# A nanobody against a Minwuia histidine phosphatase family protein

The target is a histidine phosphatase family protein from an unclassified Minwuia, possibly a single domain of it. The site lies near its C-terminus, running from helical Ala153 and Ser154 through a loop, Gly155 to Ala165, to strand residues around Ile183.

Target sequence: MRITMLRHGRTAWNAERRIQGRTDIPLSDTGRQALEGLRLAPAQDAEVWISSPLTRATETARILSGSRPHTTDARLMEMNFGDWEGHTHADLIAADPAGMRRSEARGIHMRPPGGETPAEVATRLLDFLSSREESALVLVSHKGVIRAALARASGWDMTSDPPFAIKWHMAQTFLFDDGRLRIDRLNIPLVAA

Starting nanobody: QVQLQESGGGLVQPGGSLRLSCAASGLTFIPYFMSWYRQAPGKERELVATTLSNSDFTQYADSVKGRFTISRDNAKNTVSLQMNSLKPEDTAVYYCNLQRYPSGPAYDYWGQGTQVTVSS

The predicted pose of the binder on its target:
């Protein structure tokens, strides 16, 4: 199964560097405008589009899919950041520098109070993929979900930066076979409609 | 226990080519990243190219795209960097790097480096 993953467009909380998680922040006007007139290149497209049910993702899927129908699945929602939602990373560091260093050292097992770990996000993503039978899918999701997918596919434990870069406004592709996720291509530009 | 040995550096004229090779020994776990970094005098070390052991994934620095090609041979545990259309600004010490992620802290291994000099 070939999977194209897209991150949602920009929100006001992206501009403010505030952690969003499960908080349902819509696309900003500039974020919506930046998506208008863009589409996936044909090689990365598919008949079936599924998005996170969070508004920023459903709006992104509507714009980038054109007139094509899409559905939602809760397993594609952003990582639950619990008590960190609404705060900036800088605020959390300022409040507890040592605690934040300890959290970052846990990597894929880091759990915000009342939230999820990246490992748990990867598990629910693989559960979703295992329930599908399509040869190709387009998923509109979130940075936390894509990071969890990258970690699961590569063995990256998220305790340090990986030796690759992600352009979050571009498409990332994966292969999924026999319960195994593999990185296909990263940073595939969107094209003009 | 992981050991990396680079080879293939040297002096070349602008527009020339070199092929770097890196052999890894002591590997017991997959997947891992194998990468080439470079450091010019007075500059910070920068990522040049990377590949992942369990897929066809590759990524390149913008400054080398279309000129450099990373490849690997899993049977020999080697990674190579084919460098074409070399420029004076490619002059640097090139380092092979291996990152692997067992359950636990990341492991980050470096070779000793090989000098590449592009001189007219």
């Amino acid at each position: 199964m070939r999977i194209t993953m897209l991150r949602h467009g920009r929100t006001a909380w992206n501009a403010e560097r505030r952690i969003q998680g499960r908080t349902d922040i819509p696309l900003s006007d500039t974020g919506r405008q930046a998506l208008e007139g863009l589409r996936l290149a044909p090689a990365q497209d598919a008949e079936v589009w599924i998005s996170s049910p969070l508004t920023r993702a459903t709006e992104t899927a509507r714009i980038l899919s054109g007139s094509r129908p899409h559905t939602t699945d809760a397993r594609l929602m952003e990582m639950n950041f619990g008590d960190w939602e609404g705060h900036t990373h800088a605020d959390l560091i300022a409040a507890d520098p040592a605690g934040m260093r300890r959290s970052e050292a846990r990597g894929i097992h880091m759990r915000p109070p009342g939230g999820e770990t990246p490992a748990e996000v990867a598990t629910r993503l693989l559960d979703f993929l295992s329930s599908r039978e399509e040869s190709a899918l387009v998923l509109v999701s979130h940075k936390g979900v894509i990071r969890a997918a990258l970690a699961r596919a590569s063995g990256w434990d998220m305790t340090s930066d990986p030796p690759f870069a992600i352009k979050w406004h571009m498409a990332q592709t994966f292969l999924f076979d026999d319960g195994r996720l593999r990185i296909d291509r990263l940073n595939i530009p969107l094209v003009a409609a | 226990q992981v050991q990396l040995q680079e080879s293939g550096g040297g002096l070349v004229q602008p527009g020339g080519s070199l092929r770097l090779s890196c052999a890894a020994s002591g590997l017991t776990f997959i997947p891992y990243f194998m990468s080439w970094y470079r450091q010019a005098p007075g500059k910070e070390r920068e990522l040049v190219a990377t590949t992942l052991s369990n897929s066809d994934f590759t990524q390149y620095a913008d400054s080398v795209k279309g000129r450099f090609t990373i490849s690997r041979d899993n049977a020999k545990n080697t990674v190579s960097l084919q460098m074409n259309s070399l420029k004076p600004e490619d002059t640097a010490v090139y380092y092979c790097n291996l990152q692997r992620y067992p359950s636990g802290p990341a492991y980050d291994y470096w070779g000793q480096g090989t000098q590449v000099t592009v001189s007219s």

All structures and binding changes here are computed, with none measured in the lab. Numbering is sequential along each chain, so the binder ends at 120 and every higher number belongs to the target. Each design is compared with the parent, the best design so far.

## CDR contacts around the target's loop

Binder Gln59, in CDR2, lies against target Phe164 and Ala165 and hydrogen-bonds to the Ala165 backbone. Is predicted binding up, down or flat after Q59Y?

Down, sharply, with no reliable placement on the target. A rigid tyrosine ring probably cannot reproduce the amide's hydrogen bond.

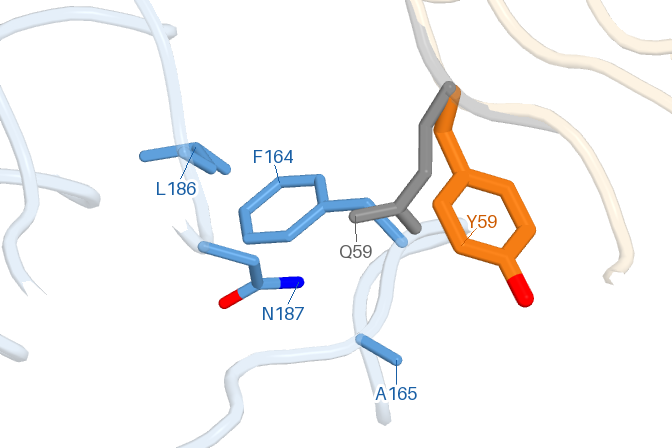
Q59Y on the parent's pose near Phe164 and Ala165, with the old side chain gray, the new one orange and target residues blue. In every panel, a dashed line is a polar contact in that particular model; some don't hold up in repeat predictions, and the text doesn't count them.

In CDR3, Tyr101 rests on target Gly155, Trp156 and Asp157. Is Y101D likely to strengthen binding?

No, it probably weakens it greatly, and the complex becomes uncertain. Aspartate presumably gives up the ring's broad contact while bringing negative charge near Asp157.

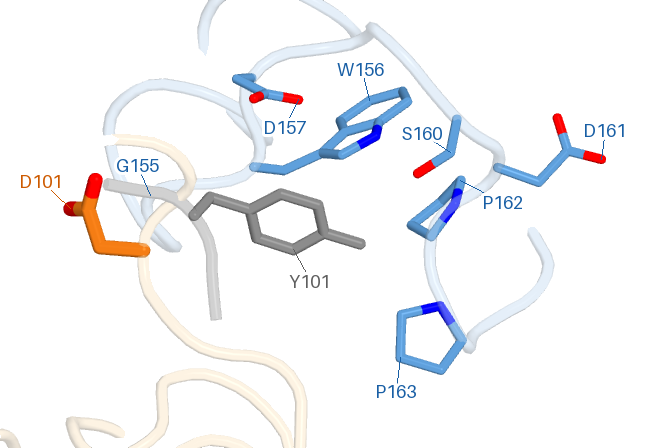
Y101D on the parent's pose, beside target Gly155, Trp156 and Asp157.

Asn54 of CDR2 hydrogen-bonds to the backbone of target Ala153. True or false: N54R strengthens predicted binding?

False; modelled binding gets much weaker and no clear pose emerges. A long, positive side chain may clash with nearby target Arg180 and Arg182.

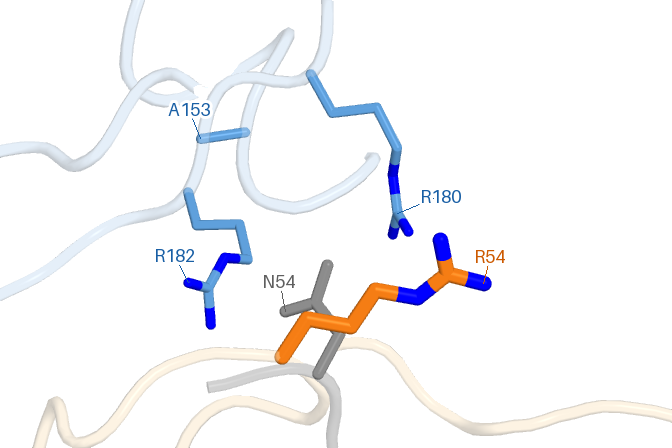
N54R on the parent's pose, near target Ala153, Arg180 and Arg182.

Binder Ser35 grazes target Pro163, Phe57 lies on Phe164, Ile183 and Leu186, Tyr101 covers Gly155 to Asp157, and Gly104 brushes Asp157. After S35M, F57H, Y101D and G104S together, how well does this binder bind?

Probably far less well than before, with no dependable pose. Y101D is harmful alone, so the other replacements cannot be judged.

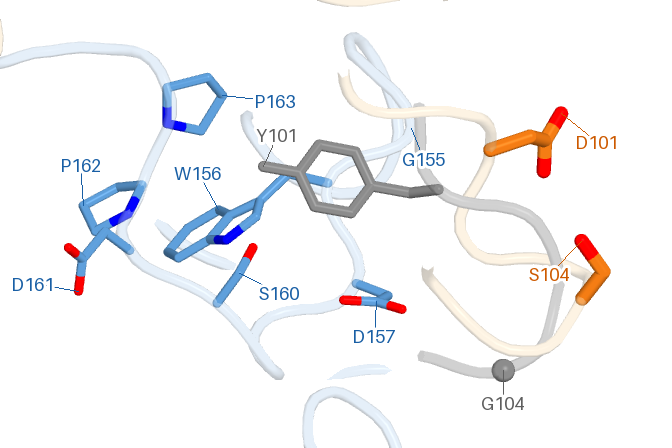
Y101D and G104S beside target Gly155, Trp156 and Asp157.

If the parent acquires Y101M, exchanging the ring that covers target Gly155 to Asp157, which way would binding move?

Steeply downward, most likely, and the binder's position is unresolved. Methionine is hydrophobic but flexible, which suggests this patch needs a flat ring.

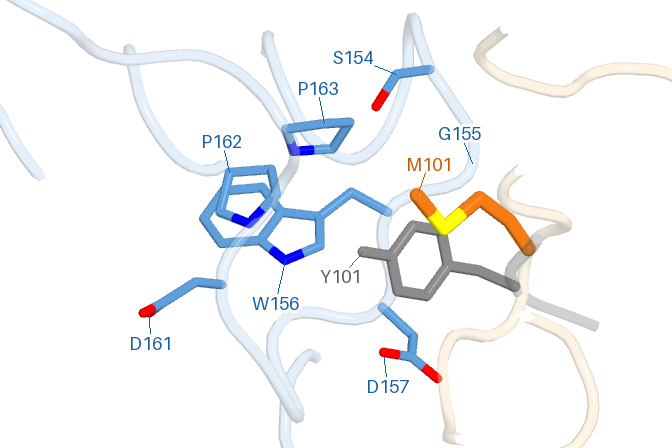
Y101M beside target Gly155, Trp156 and Asp157.

Q59I replaces the glutamine that touches target Phe164 and bonds to Ala165. Up, down or flat?

Far down in the prediction, without a settled pose. Isoleucine has no polar group, so the lost hydrogen bond is again a plausible cause.

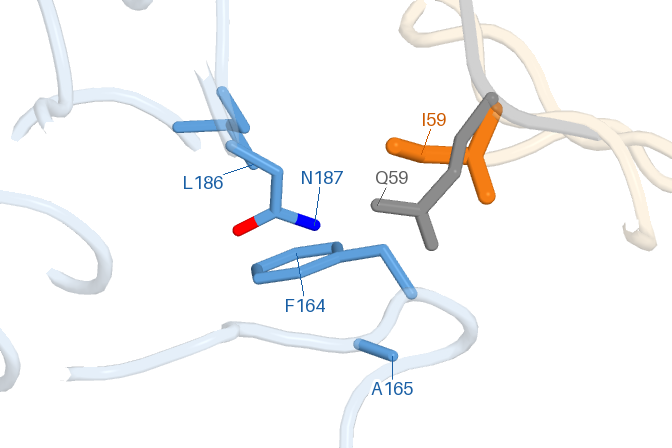
Q59I on the parent's pose, near target Phe164 and Ala165.

Phe33 in CDR1 nestles against target Ser154, Pro163 and Phe164. Is F33W likely to strengthen binding?

No, it probably weakens it severely, leaving the docking in doubt. The space between the target's helix and loop may be too tight for a larger ring.

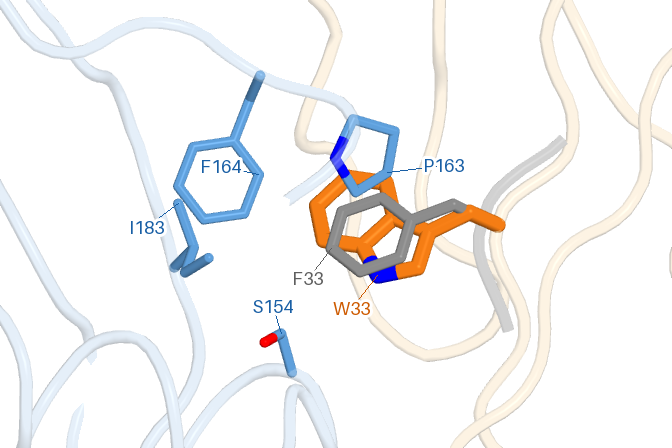
F33W among target Ser154, Pro163 and Phe164.

True or false: Y101W, replacing the tyrosine on target Gly155, Trp156 and Asp157, strengthens predicted binding?

True, modelled binding improves greatly, and this design becomes the parent. Trp101 keeps those contacts, reaches Pro162 and hydrogen-bonds to Ser160, although binder Gln59 loses its packing against Ala165. The indole probably suits the loop by offering both a wider face and an NH donor.

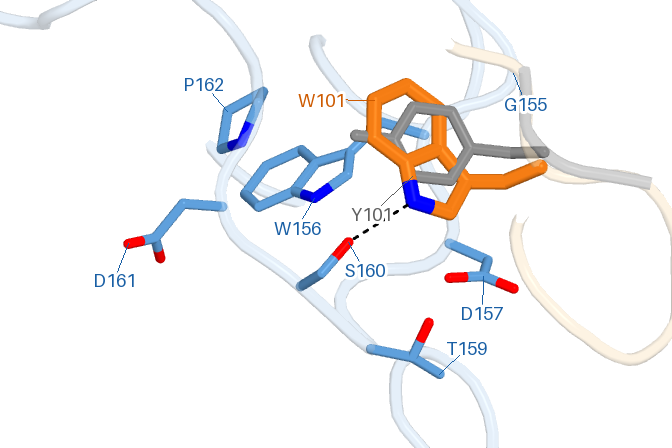
Y101W with target Gly155 to Asp157, Ser160 and Pro162.

## The rim and the target's strands

Ala106 in CDR3 only skims target Thr159 and Ser160. After A106R, how well does this binder bind?

Probably about as well as before, so the parent stays. Arg106 makes no lasting target contact and may simply face solvent.

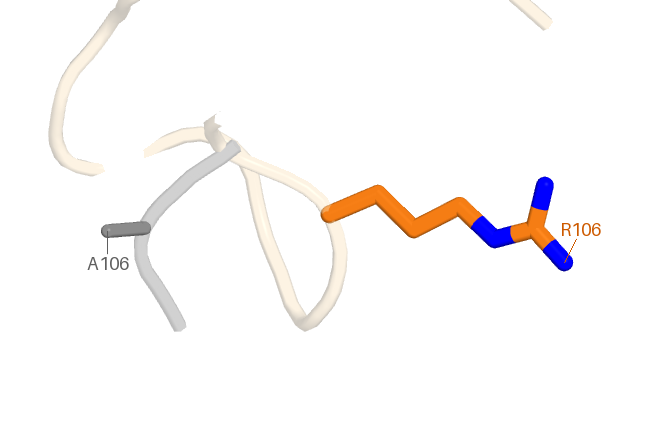
A106R with the old binder laid onto the new pose and no target residue close enough to draw.

Asp56 in CDR2 has no consistent contact with the target. If the parent acquires D56P, which way would binding move?

Upward, most likely, and the replacement is carried forward. Pro56 lightly touches target Arg182, Ile183 and Asp184, while binder Gln99 loosens from Pro163. Such light contacts explain little; proline may stiffen the turn or relieve repulsion from Asp184.

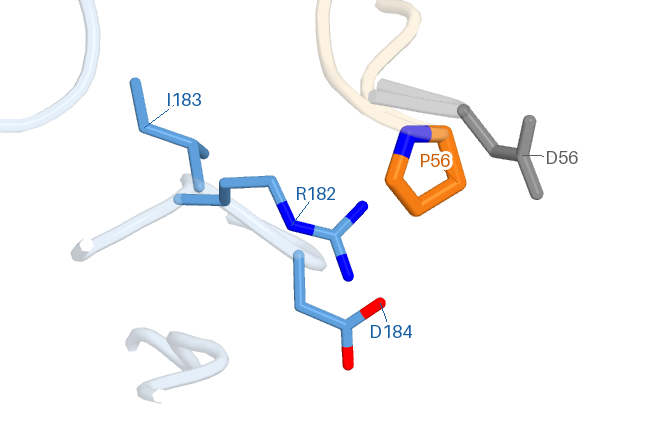
D56P beside target Arg182, Ile183 and Asp184.

Next door, binder Ser55 hydrogen-bonds to the backbone of target Ile183. Is binding up, down or flat after S55L?

Down heavily, by prediction, with no trustworthy pose. Leucine lacks the hydroxyl and probably crowds the strand.

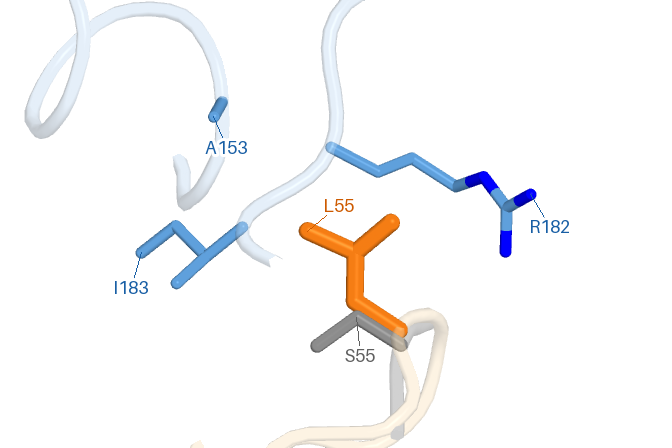
S55L on the parent's pose, near target Arg182 and Ile183.

Binder Asn54 now only brushes target Ala153 and Arg182. Is N54A likely to strengthen binding?

No, it probably weakens it a great deal, and the pose becomes unreliable. The faint contacts do not account for this, though a short polar residue may help shape the CDR2 turn.

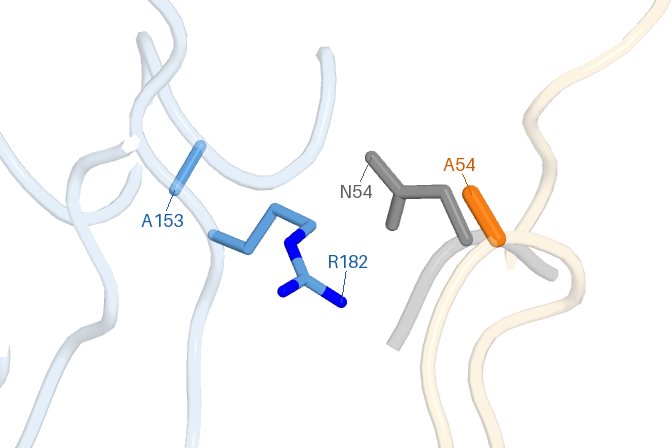
N54A near target Ala153 and Arg182.

## Across the binding face

In the current parent, Gln59 still touches target Phe164 and bonds to the Ala165 backbone. True or false: Q59Y strengthens predicted binding here?

False; computed binding gets much weaker and the placement is unclear. The gains elsewhere apparently cannot make up for losing this amide.

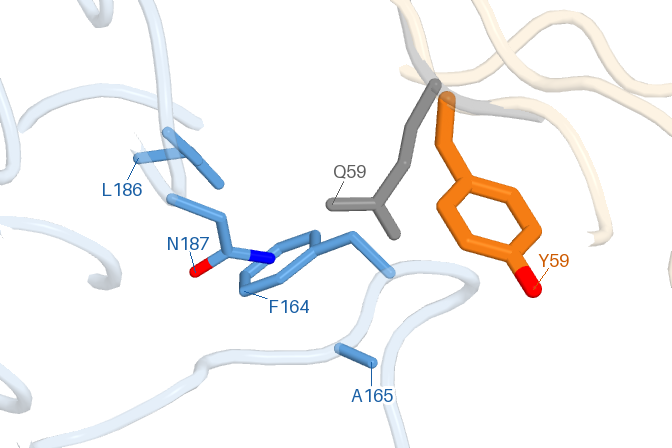
Q59Y on the current parent's pose, near target Phe164 and Ala165.

Binder Phe33 contacts target Ser154, Pro163 and Phe164, Thr50 meets Pro163, and Pro56 grazes Arg182 to Asp184. Trp101 spans Gly155 to Asp157, Pro162 and Pro163 and bonds to Ser160. After F33W, T50I, P56Y and W101Y, how well does this binder bind?

Probably much less well, with no convincing complex. Reversing Y101W and repeating F33W could each hurt, leaving the other replacements' effects unknown.

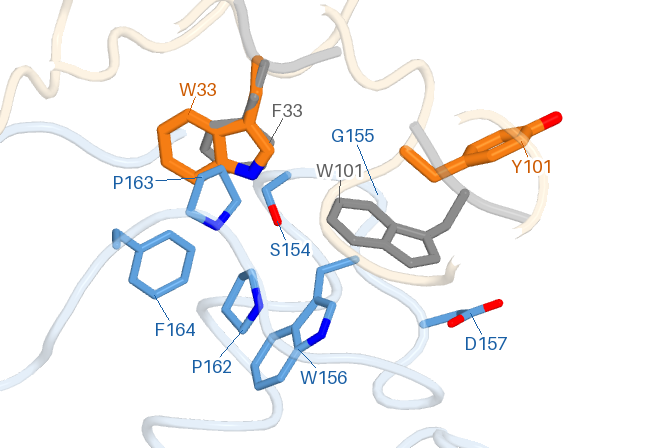
W101Y and F33W on the parent's pose, near target Ser154, Trp156 and Pro163.

Suppose the parent acquires F33M, N54F, F57Q and W101Y. These replace the rings on target Pro163 and Phe164, Ile183 and Leu186, and Gly155 to Asp157, plus the asparagine grazing Ala153 and Arg182. Which way would binding move?

Far downward, most likely, and the pose is undetermined. Losing so much aromatic surface is a plausible reason, but no single replacement can be blamed.

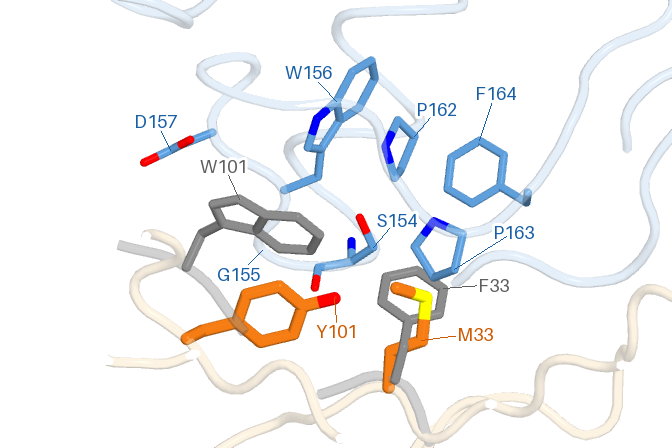
W101Y and F33M on the parent's pose, near target Ser154, Trp156 and Phe164.

Binder Thr28 and Ser103 make no steady contact, Asn54 skims target Ala153 and Arg182, and Gln99 skims Asp161 and Pro163. Up, down or flat after T28I, N54D, Q99L and S103G?

Up, in the prediction, and all four pass into the new parent. Asp54 forms a salt bridge with Arg180, Leu99 settles on Pro163, and Pro56 presses against Asp184, while Ile28 and Gly103 stay clear of the target. Charge pairing and hydrophobic packing may both help, but their shares cannot be separated.

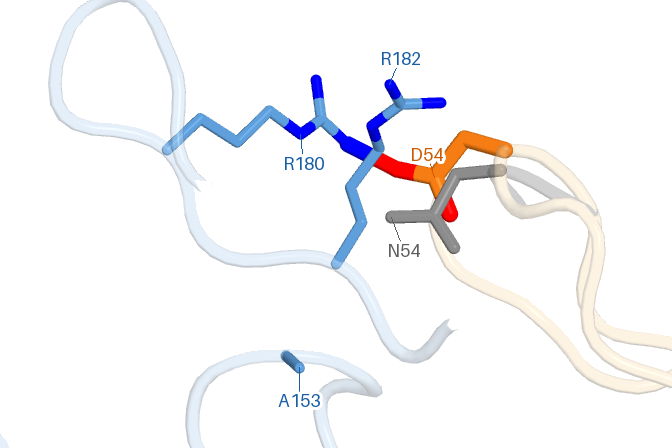
N54D near target Ala153, Arg180 and Arg182.

Pro31 in CDR1 sits against target Ser154. Is P31I likely to strengthen binding?

No, it probably weakens it drastically, leaving no secure pose. Proline may hold CDR1 in a shape that bulkier, less constrained isoleucine disturbs.

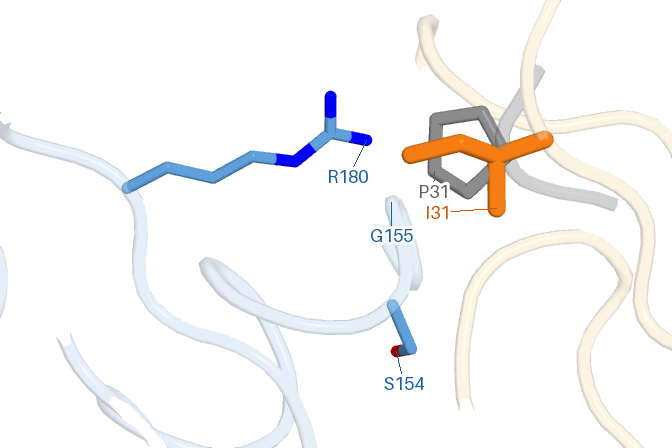
P31I on the parent's pose, near target Ser154 and Gly155.

Binder Leu52 touches target Ser154 and Ile183, Phe57 covers Phe164, Ile183 and Leu186, Gln59 meets Phe164 and bonds to Ala165, and Leu99 rests on Pro163. True or false: L52V, F57W, Q59R and L99R together strengthen predicted binding?

False; modelled binding gets far weaker, with no credible docking. Resizing two hydrophobic residues and adding two charges probably disrupts this largely nonpolar patch, though no one cause is isolated.

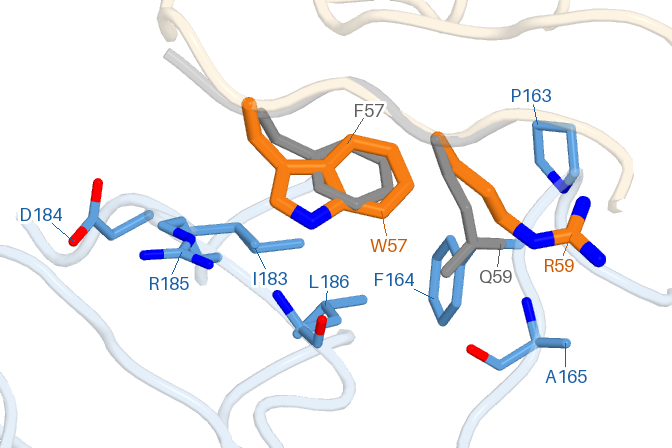
F57W and Q59R on the parent's pose, near target Phe164, Ala165, Ile183 and Leu186.

## What this target wants

The best design carries T28I, N54D, D56P, Q99L, Y101W and S103G. It is predicted to bind far better than the start, with a confidently modelled interface.

Final nanobody: QVQLQESGGGLVQPGGSLRLSCAASGLIFIPYFMSWYRQAPGKERELVATTLSDSPFTQYADSVKGRFTISRDNAKNTVSLQMNSLKPEDTAVYYCNLLRWPGGPAYDYWGQGTQVTVSS

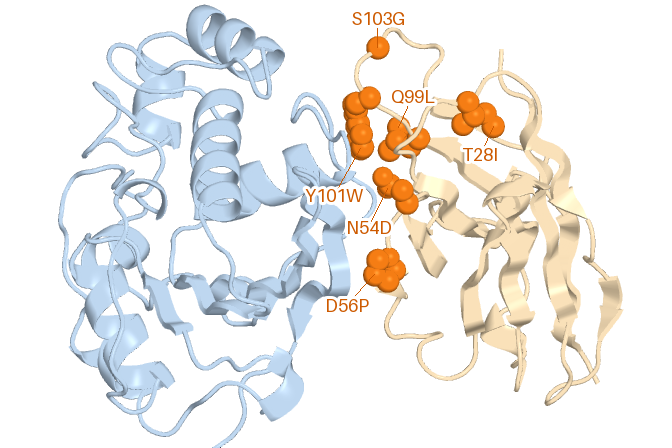
The whole final complex, with the target pale blue, the binder pale orange and side chains that differ from the start as orange spheres.

The predictions favor a broad aromatic at binder position 101, with tryptophan covering the target's loop and bonding to Ser160. They favor a snug, mostly hydrophobic center, where binder Phe33, Leu47, Thr50 and Leu99 meet target Pro163, and Leu52 and Phe57 meet Ile183. Around it, they favor keeping Ser55 and Gln59 for their bonds to the target backbone, proline at 31 and 56, and a short polar residue at 54, where aspartate can pair with target Arg180.

They disfavor nonaromatic residues at 101, a larger ring at 33, isoleucine at 31, leucine at 55, tyrosine or isoleucine at 59, and arginine or alanine at 54.